# A minibinder against the sheet edge of an SDR family oxidoreductase

An exposed β-strand poses a double problem: its backbone needs hydrogen-bond partners, while the hydrophobic side chains around it need shelter from water. This site, on an SDR family oxidoreductase from Actinomycetes, offered such a strand flanked by helices to a 66-residue minibinder.

Target sequence: MTLSEQLPSDARIAVVTGASSGIGEATARQLATQGYHVVIGARRVDRLEKLASEIGGTALQLDVTDEDSVAAFTAVIPRASVLINNAGGAKGLAPVIDADLDDWRWMWETNVLGTLRVTKALLPKLIESGDALVVTITSVAAFEAYD

Starting binder: DYDDDARIIRRGTPVVVIDDDGDVVAATITVYRDDDGRVRARAPDGRVYDARVTDNGVIIITIVIN

Co-folded model of the target and the binder:
Amino acid sequence: MTLSEQLPSDARIAVVTGASSGIGEATARQLATQGYHVVIGARRVDRLEKLASEIGGTALQLDVTDEDSVAAFTAVIPRASVLINNAGGAKGLAPVIDADLDDWRWMWETNVLGTLRVTKALLPKLIESGDALVVTITSVAAFEAYD
Amino acid sequence: DYDDDARIIRRGTPVVVIDDDGDVVAATITVYRDDDGRVRARAPDGRVYDARVTDNGVIIITIVIN
């Protein structure tokens, strides 16, 4: 069930959320060149399968707004020394007068709480590694009202 | 002043950043302590990001992109 049965006991594991394109994909590839086994997560796992195959990593479904999804995702990961929080985005960038509050709730749930959920769930494993790094990639556009 | 090895906390941090032109570039970020005692992360292109080290030794870097 866990990756520990598939990997050497001393294999270093890096976790990247939002790895289906852009910064997340590029970061996952870079971590793999540094010798990490990379676990990549996104809502659409089919977009990750090619990447995982190319880098020798593991693709898992992850919805950072869903606590049960985060729990299932982290339960498979026996240890971690790197976490890249890249899941998120901007939605509803209309002028304030036309803003949809559901879009703003989604941004809060994904960009702020989603990052916290994943980090909190992996934190014991990150601490245990003795050498942990957490990188959070965020955009000011996700929290600004536009005219 | 102390951009040399004496203040470095971690080298070879493999991250990817957005450059000034909006292009995704691979970077190796150096985590260090500046003259004011603050923890920073510097990319090879000279960009500096906020960082901190928790009581349990976890390094946290925040990269803000536009």

All structures and outcomes here were predicted by a model, and none was measured.

At the start, binder strand 5 paired with the target's edge strand through I59, I61, I63 and I65, while binder strands 1 and 2 lay against the target helix running from I23 to Q34. Residues numbered above 100 always belong to the target. Each round was compared with the reference, the best design up to that point.

## Round 1

Engineered into the starting design, V15T+A26M tightened predicted binding. On strand 2, A26 had only grazed target Q30, whereas the longer, flexible methionine lay against both Q30 and Q34 of that helix. On strand 1, T15 kept little of valine's contact with V135. The added helix coverage plausibly helped, though neither replacement was tested alone. The pair became part of the reference.

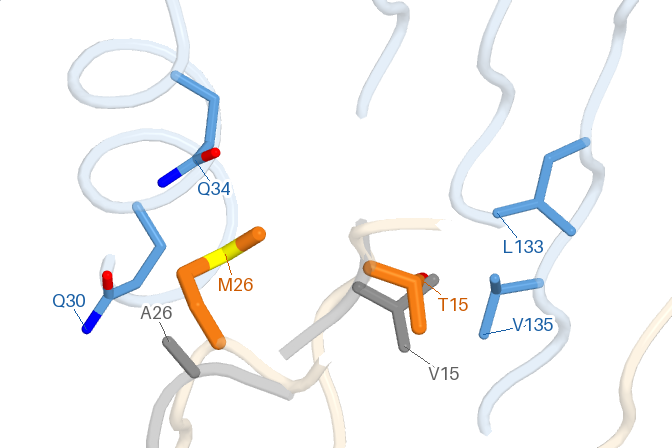
A26M and V15T near target Q30, Q34, L133 and V135, with the old binder laid onto the new pose (old side chains gray, new ones orange, target residues blue). Here and below, any dashes link polar atoms that lie close in one sampled model; the text counts only contacts that most of the models share.

## Round 2

Carrying V58I+I63Y, the binder was predicted to bind worse than the reference. V58, early in strand 5, had nestled against L126, I127 and A132; isoleucine lost I127, perhaps because its extra carbon fitted poorly. Y63 kept isoleucine's contact with V135 and its backbone hydrogen bonds.

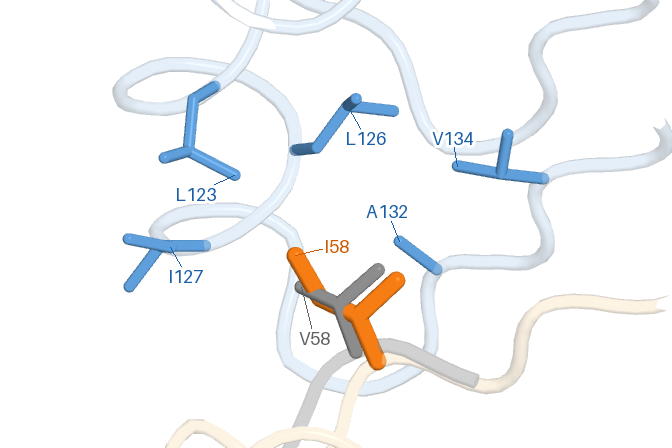
V58I beside target L126, I127 and A132.

## Round 3

The V58M+I63G variant looked like a far worse binder in the model, which could not place it reliably. Glycine removed the side chain covering V135 and generally destabilizes strands, while methionine lacks valine's compact branching. Either could have undermined strand 5.

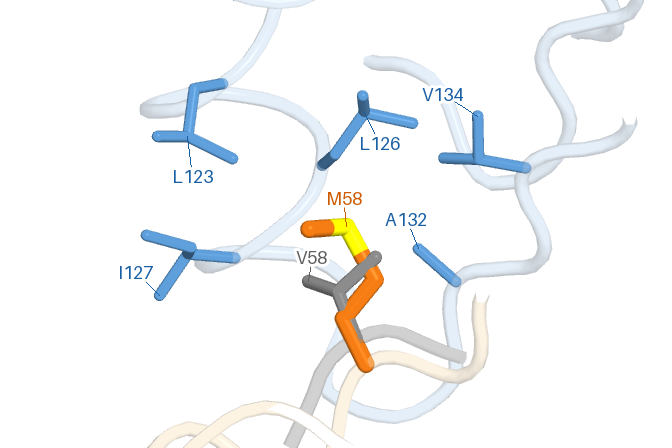
V58M beside target L126, I127 and A132.

## Round 4

Introducing P14L+N56D+I65V strengthened computed binding, and all three were carried forward. On strand 1, proline had merely brushed L133, while leucine reached target Q34. At the end of strand 5, the smaller V65 kept S139 and the backbone bond to T138, and also settled against target I23 and I137. Loop residue 56 touched I127 before and after. Better packing at 14 and 65 was a likely, but unseparated, cause.

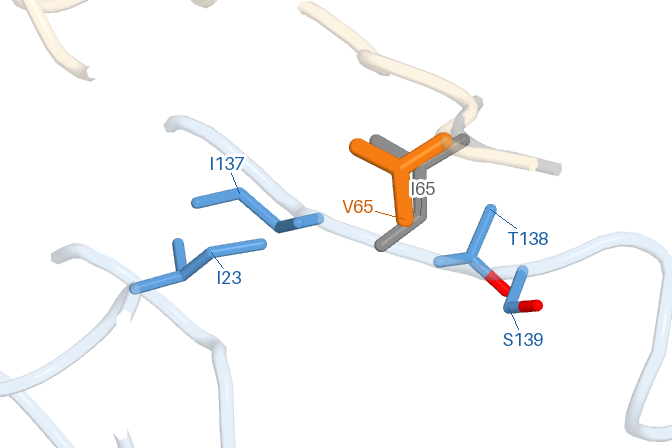
I65V among target I23, I137, T138 and S139.

## Round 5

With R10Y+T13S+T15I on strand 1, the binder was expected to bind worse than the reference. Tyrosine lost arginine's hydrogen bonds to the backbone of D131 and A132, and S13 made no lasting contact. Residue 15 moved from L133 to target Q30 and L31, while binder L14, V16 and V24 each lost a contact with that helix, suggesting that the sheet had shifted.

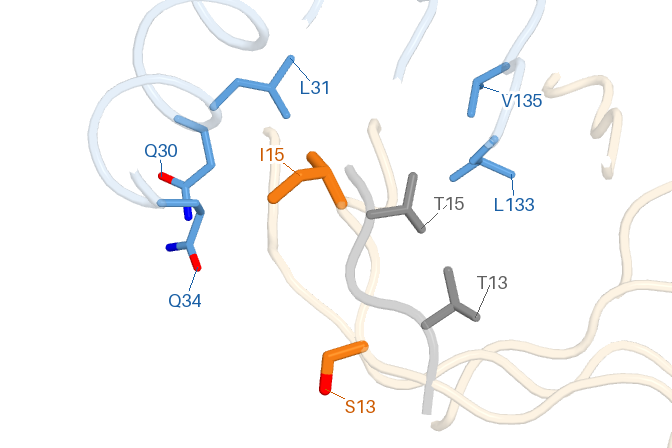
T15I and T13S near target Q30, L31, Q34 and L133.

## Round 6

The model made V24T+V65I look like a far worse binder. Binder V24, on strand 2, had covered target I23, A26 and T27 and hydrogen-bonded to Q30 through its backbone. Threonine, similar in shape but polar, held none of this. Restoring I65 also gave up target I23, so uncovering that hydrophobic residue may have been costly.

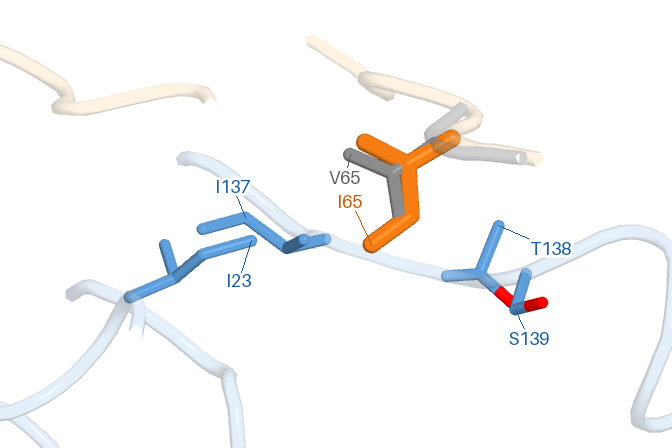
V65I near target I23, I137 and S139.

## Round 7

Built into the reference, T13Q+I59M+I60V sharply loosened predicted binding. Q13 lost threonine's faint touch on L133, and binder R10 let go of D131 and A132. Yet M59 still met L133, V60 still met V134, and the strand stayed paired, so the contacts did not explain the size of the drop.

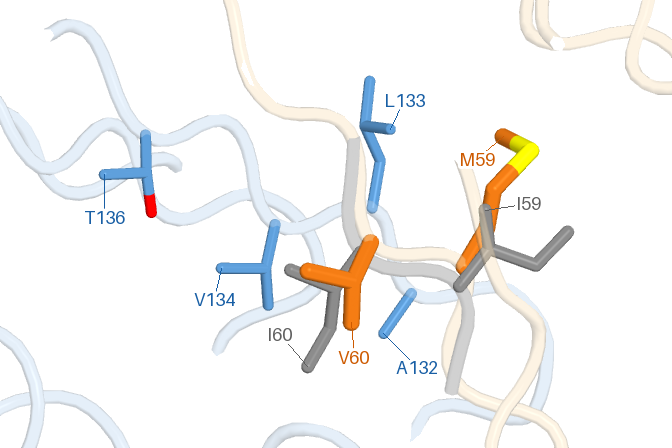
I59M and I60V beside target A132, L133 and V134.

## Round 8

Carrying V25A+I61V, the binder bound worse than the reference in the prediction. V61, midway along strand 5, kept its backbone bonds to V134 and T136 but, one carbon shorter, no longer reached L133. On strand 2, A25 lost only a glancing contact with target Q30. Binder T15 also left L133, so reduced burial of that leucine was a plausible cause.

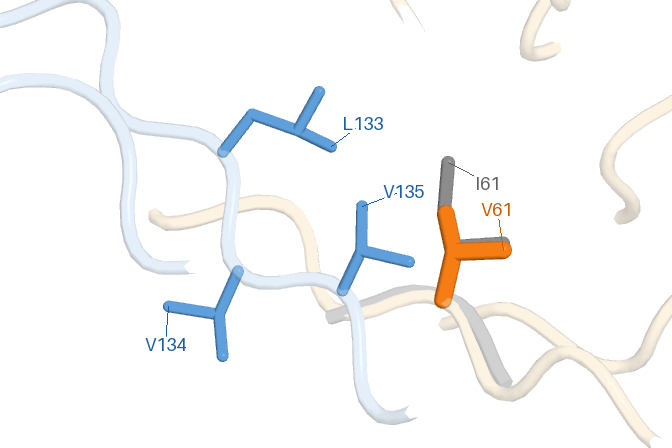
I61V beside target L133, V134 and V135.

## Round 9

The L14F+V58N variant looked far worse computationally, with no dependable bound arrangement. Asparagine put a polar amide where valine had sat among L123, L126, I127 and A132, a likely mismatch. The bulkier F14, replacing the leucine on target Q34, could also have contributed.

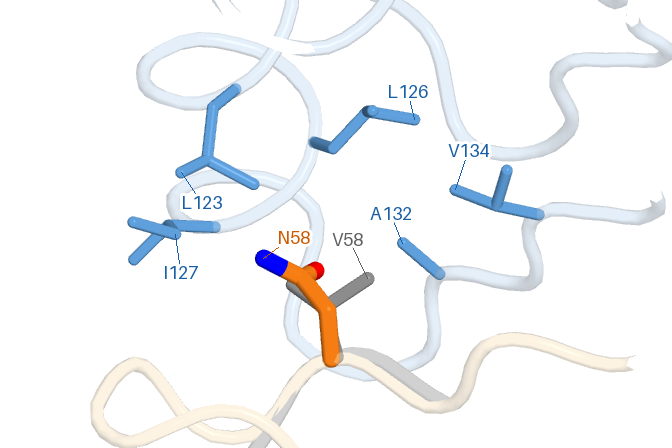
V58N near target L123, L126, I127 and A132, with the variant laid onto the earlier design's pose.

## Round 10

Engineering in V58A+I61S+I63L greatly weakened predicted binding and left the docking uncertain. Three β-branched residues, which favor an extended backbone, left strand 5 together. Alanine and serine also offered less hydrophobic surface toward I127 and L133, so both strand shape and packing probably suffered.

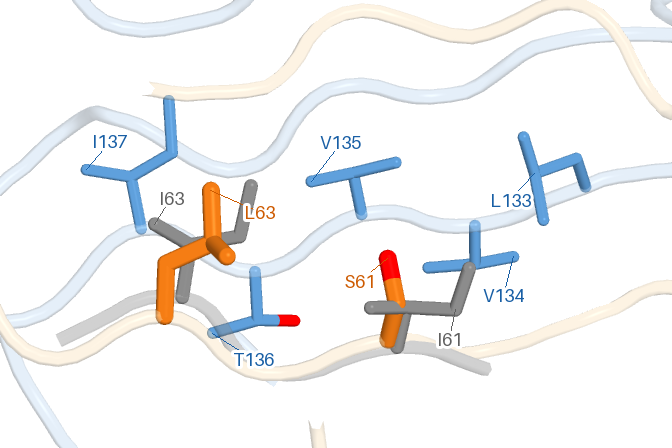
I63L and I61S near target L133 and V135, with the variant laid onto the earlier design's pose.

## Round 11

With L14I+V64I, the binder was predicted to bind like the reference, which stayed in place. I14 only skimmed target Q34 and L133, where leucine had rested on Q34. Residue 64, on strand 5, traded T138 for V140. These conservative replacements were apparently tolerated together.

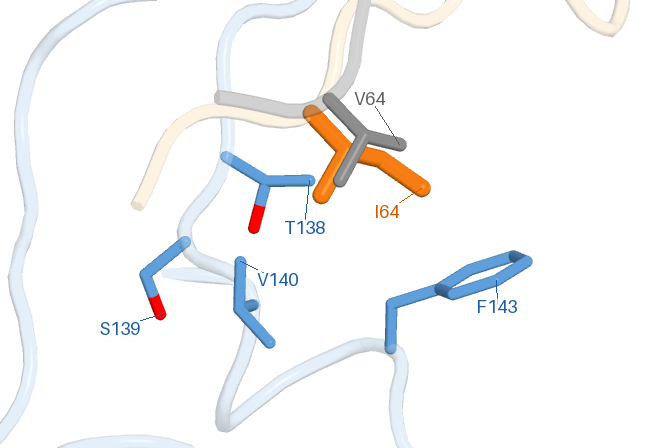
V64I beside target T138 and V140.

## Round 12

The D1S+D56Q variant looked neither better nor worse in the model and was not retained. The binder's first residue stayed clear of the target, and Q56 leaned on I127 as aspartate had. That loop contact seemed not to need a charge.

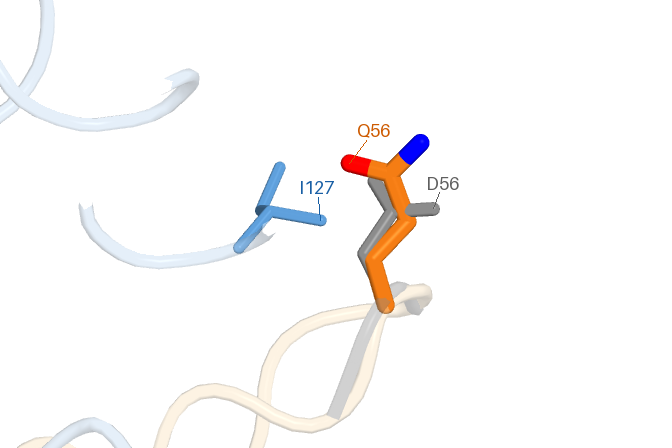
D56Q beside target I127.

## Round 13

Added to the reference, T13L+D34K tightened modelled binding and was carried forward. The contacts did not show why. L13 grazed L133 just as threonine had, and binder residue 34, on strand 2, stayed off the target despite its charge reversal. Binder R10 even lost its hydrogen bonds to D131 and A132, suggesting that they were dispensable.

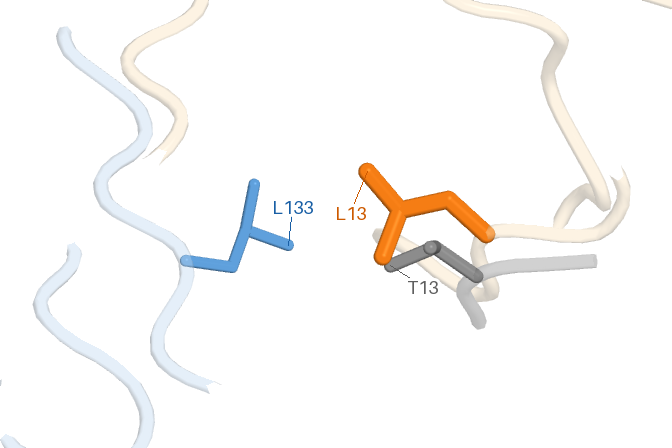
T13L beside target L133.

## Round 14

Carrying I59L+I60M, the binder was computed to bind far worse than the reference. L59 kept L133 and the strand pairing, but M60 only brushed T119, L123 and V134, where isoleucine had sat firmly on V134. Binder V16 and V24 lost contacts with target L31 and Q30, and a new salt bridge from binder R10 to D131 did not compensate. As in round 7, losing the paired isoleucines may have disturbed the strand's fit.

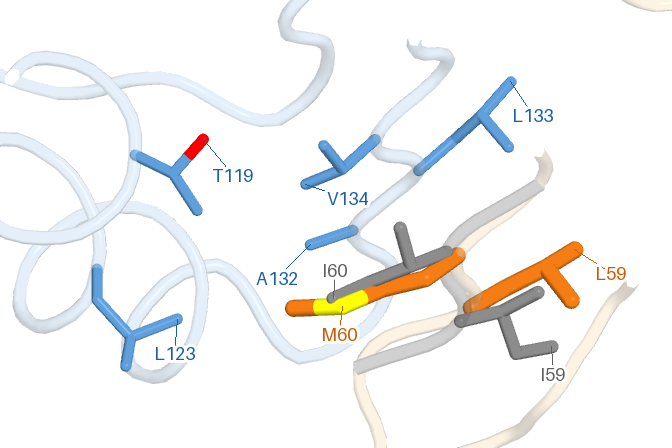
I59L and I60M near target T119, L123, L133 and V134.

## Round 15

The A6D+T28R+V64I variant looked on a par with the reference in the prediction and was set aside. The new charges, in a binder loop and on strand 2, made no lasting target contact. I64 kept V140 but left T138, echoing round 11.

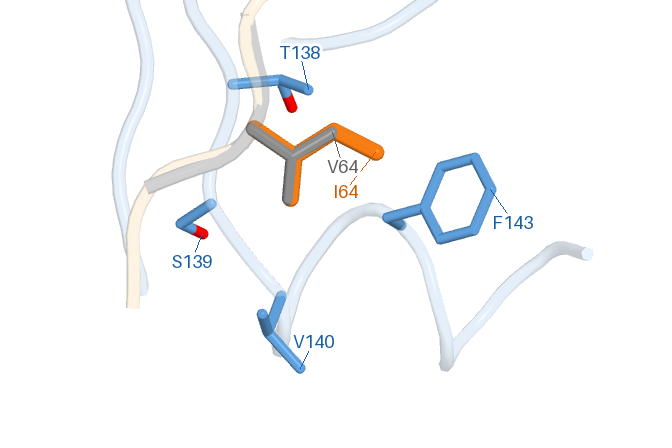
V64I beside target T138 and V140.

## Round 16

Introducing R10L+V64F+N66Q greatly loosened predicted binding. Residue 10 swapped a faint contact with D131 for one with L133. F64 still met T138 and V140, while the terminal Q66 lost asparagine's hold on V140 and only skimmed S139 and A141. The strand's end may have fitted less well, but these modest changes explained little of so large a loss.

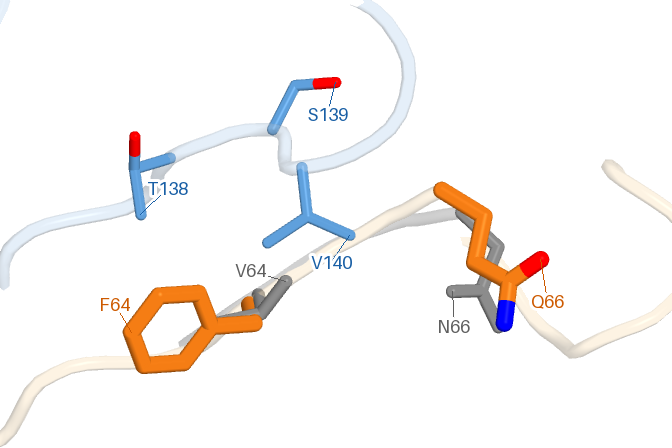
V64F and N66Q near target T138, S139 and V140.

## Round 17

With V58W+I60M+V64S, the binder was expected to bind far worse than the reference. The large indole of W58 kept A132 and reached L123 and V134 but gave up I127. M60 stayed on V134. The small, polar S64 retained little contact with T138 and V140, and binder V65 lost S139. Both ends of strand 5 thus seemed less well seated.

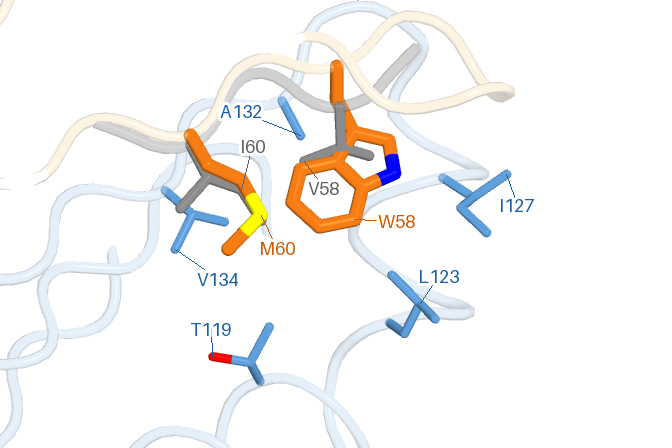
V58W and I60M near target L123, I127, A132 and V134.

## The resulting design

The best design came from round 13 and carried T13L+P14L+V15T+A26M+D34K+N56D+I65V. It was predicted to bind far better than the start, with a confidently modelled interface.

Final binder: DYDDDARIIRRGLLTVVIDDDGDVVMATITVYRKDDGRVRARAPDGRVYDARVTDDGVIIITIVVN

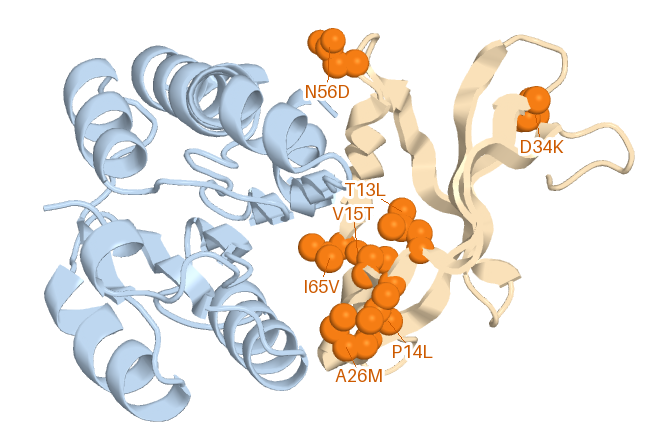
The whole final complex, with the target pale blue, the binder pale orange and side chains that differ from the start as orange spheres.

## What this target wants

Because replacements always came in groups, preferences at single positions remained inferences. The predictions favored a β-branched, hydrophobic strand, with binder I59, I61, I63 and V65 hydrogen-bonded along the target backbone from V134 to V140. Its preferred side chains were valine at 58 against I127 and A132, isoleucines at 59 and 61 on L133, at 60 on V134 and at 63 on V135, valine or isoleucine at 64 near V140, and valine at 65 against target I23 and I137.

They also favored nonpolar cover for the target helix from I23 to Q34, supplied by binder L14, V16, I18, V24 and M26. Binder position 56 accepted different polar residues, and the hydrogen bonds from R10 appeared optional.

The changes to avoid, by these predictions, were a polar residue at binder position 24 and small, polar, aromatic or flexible replacements within strand 5. Every variant that altered positions 58 to 61 or 63 fared worse, even when the strand stayed paired.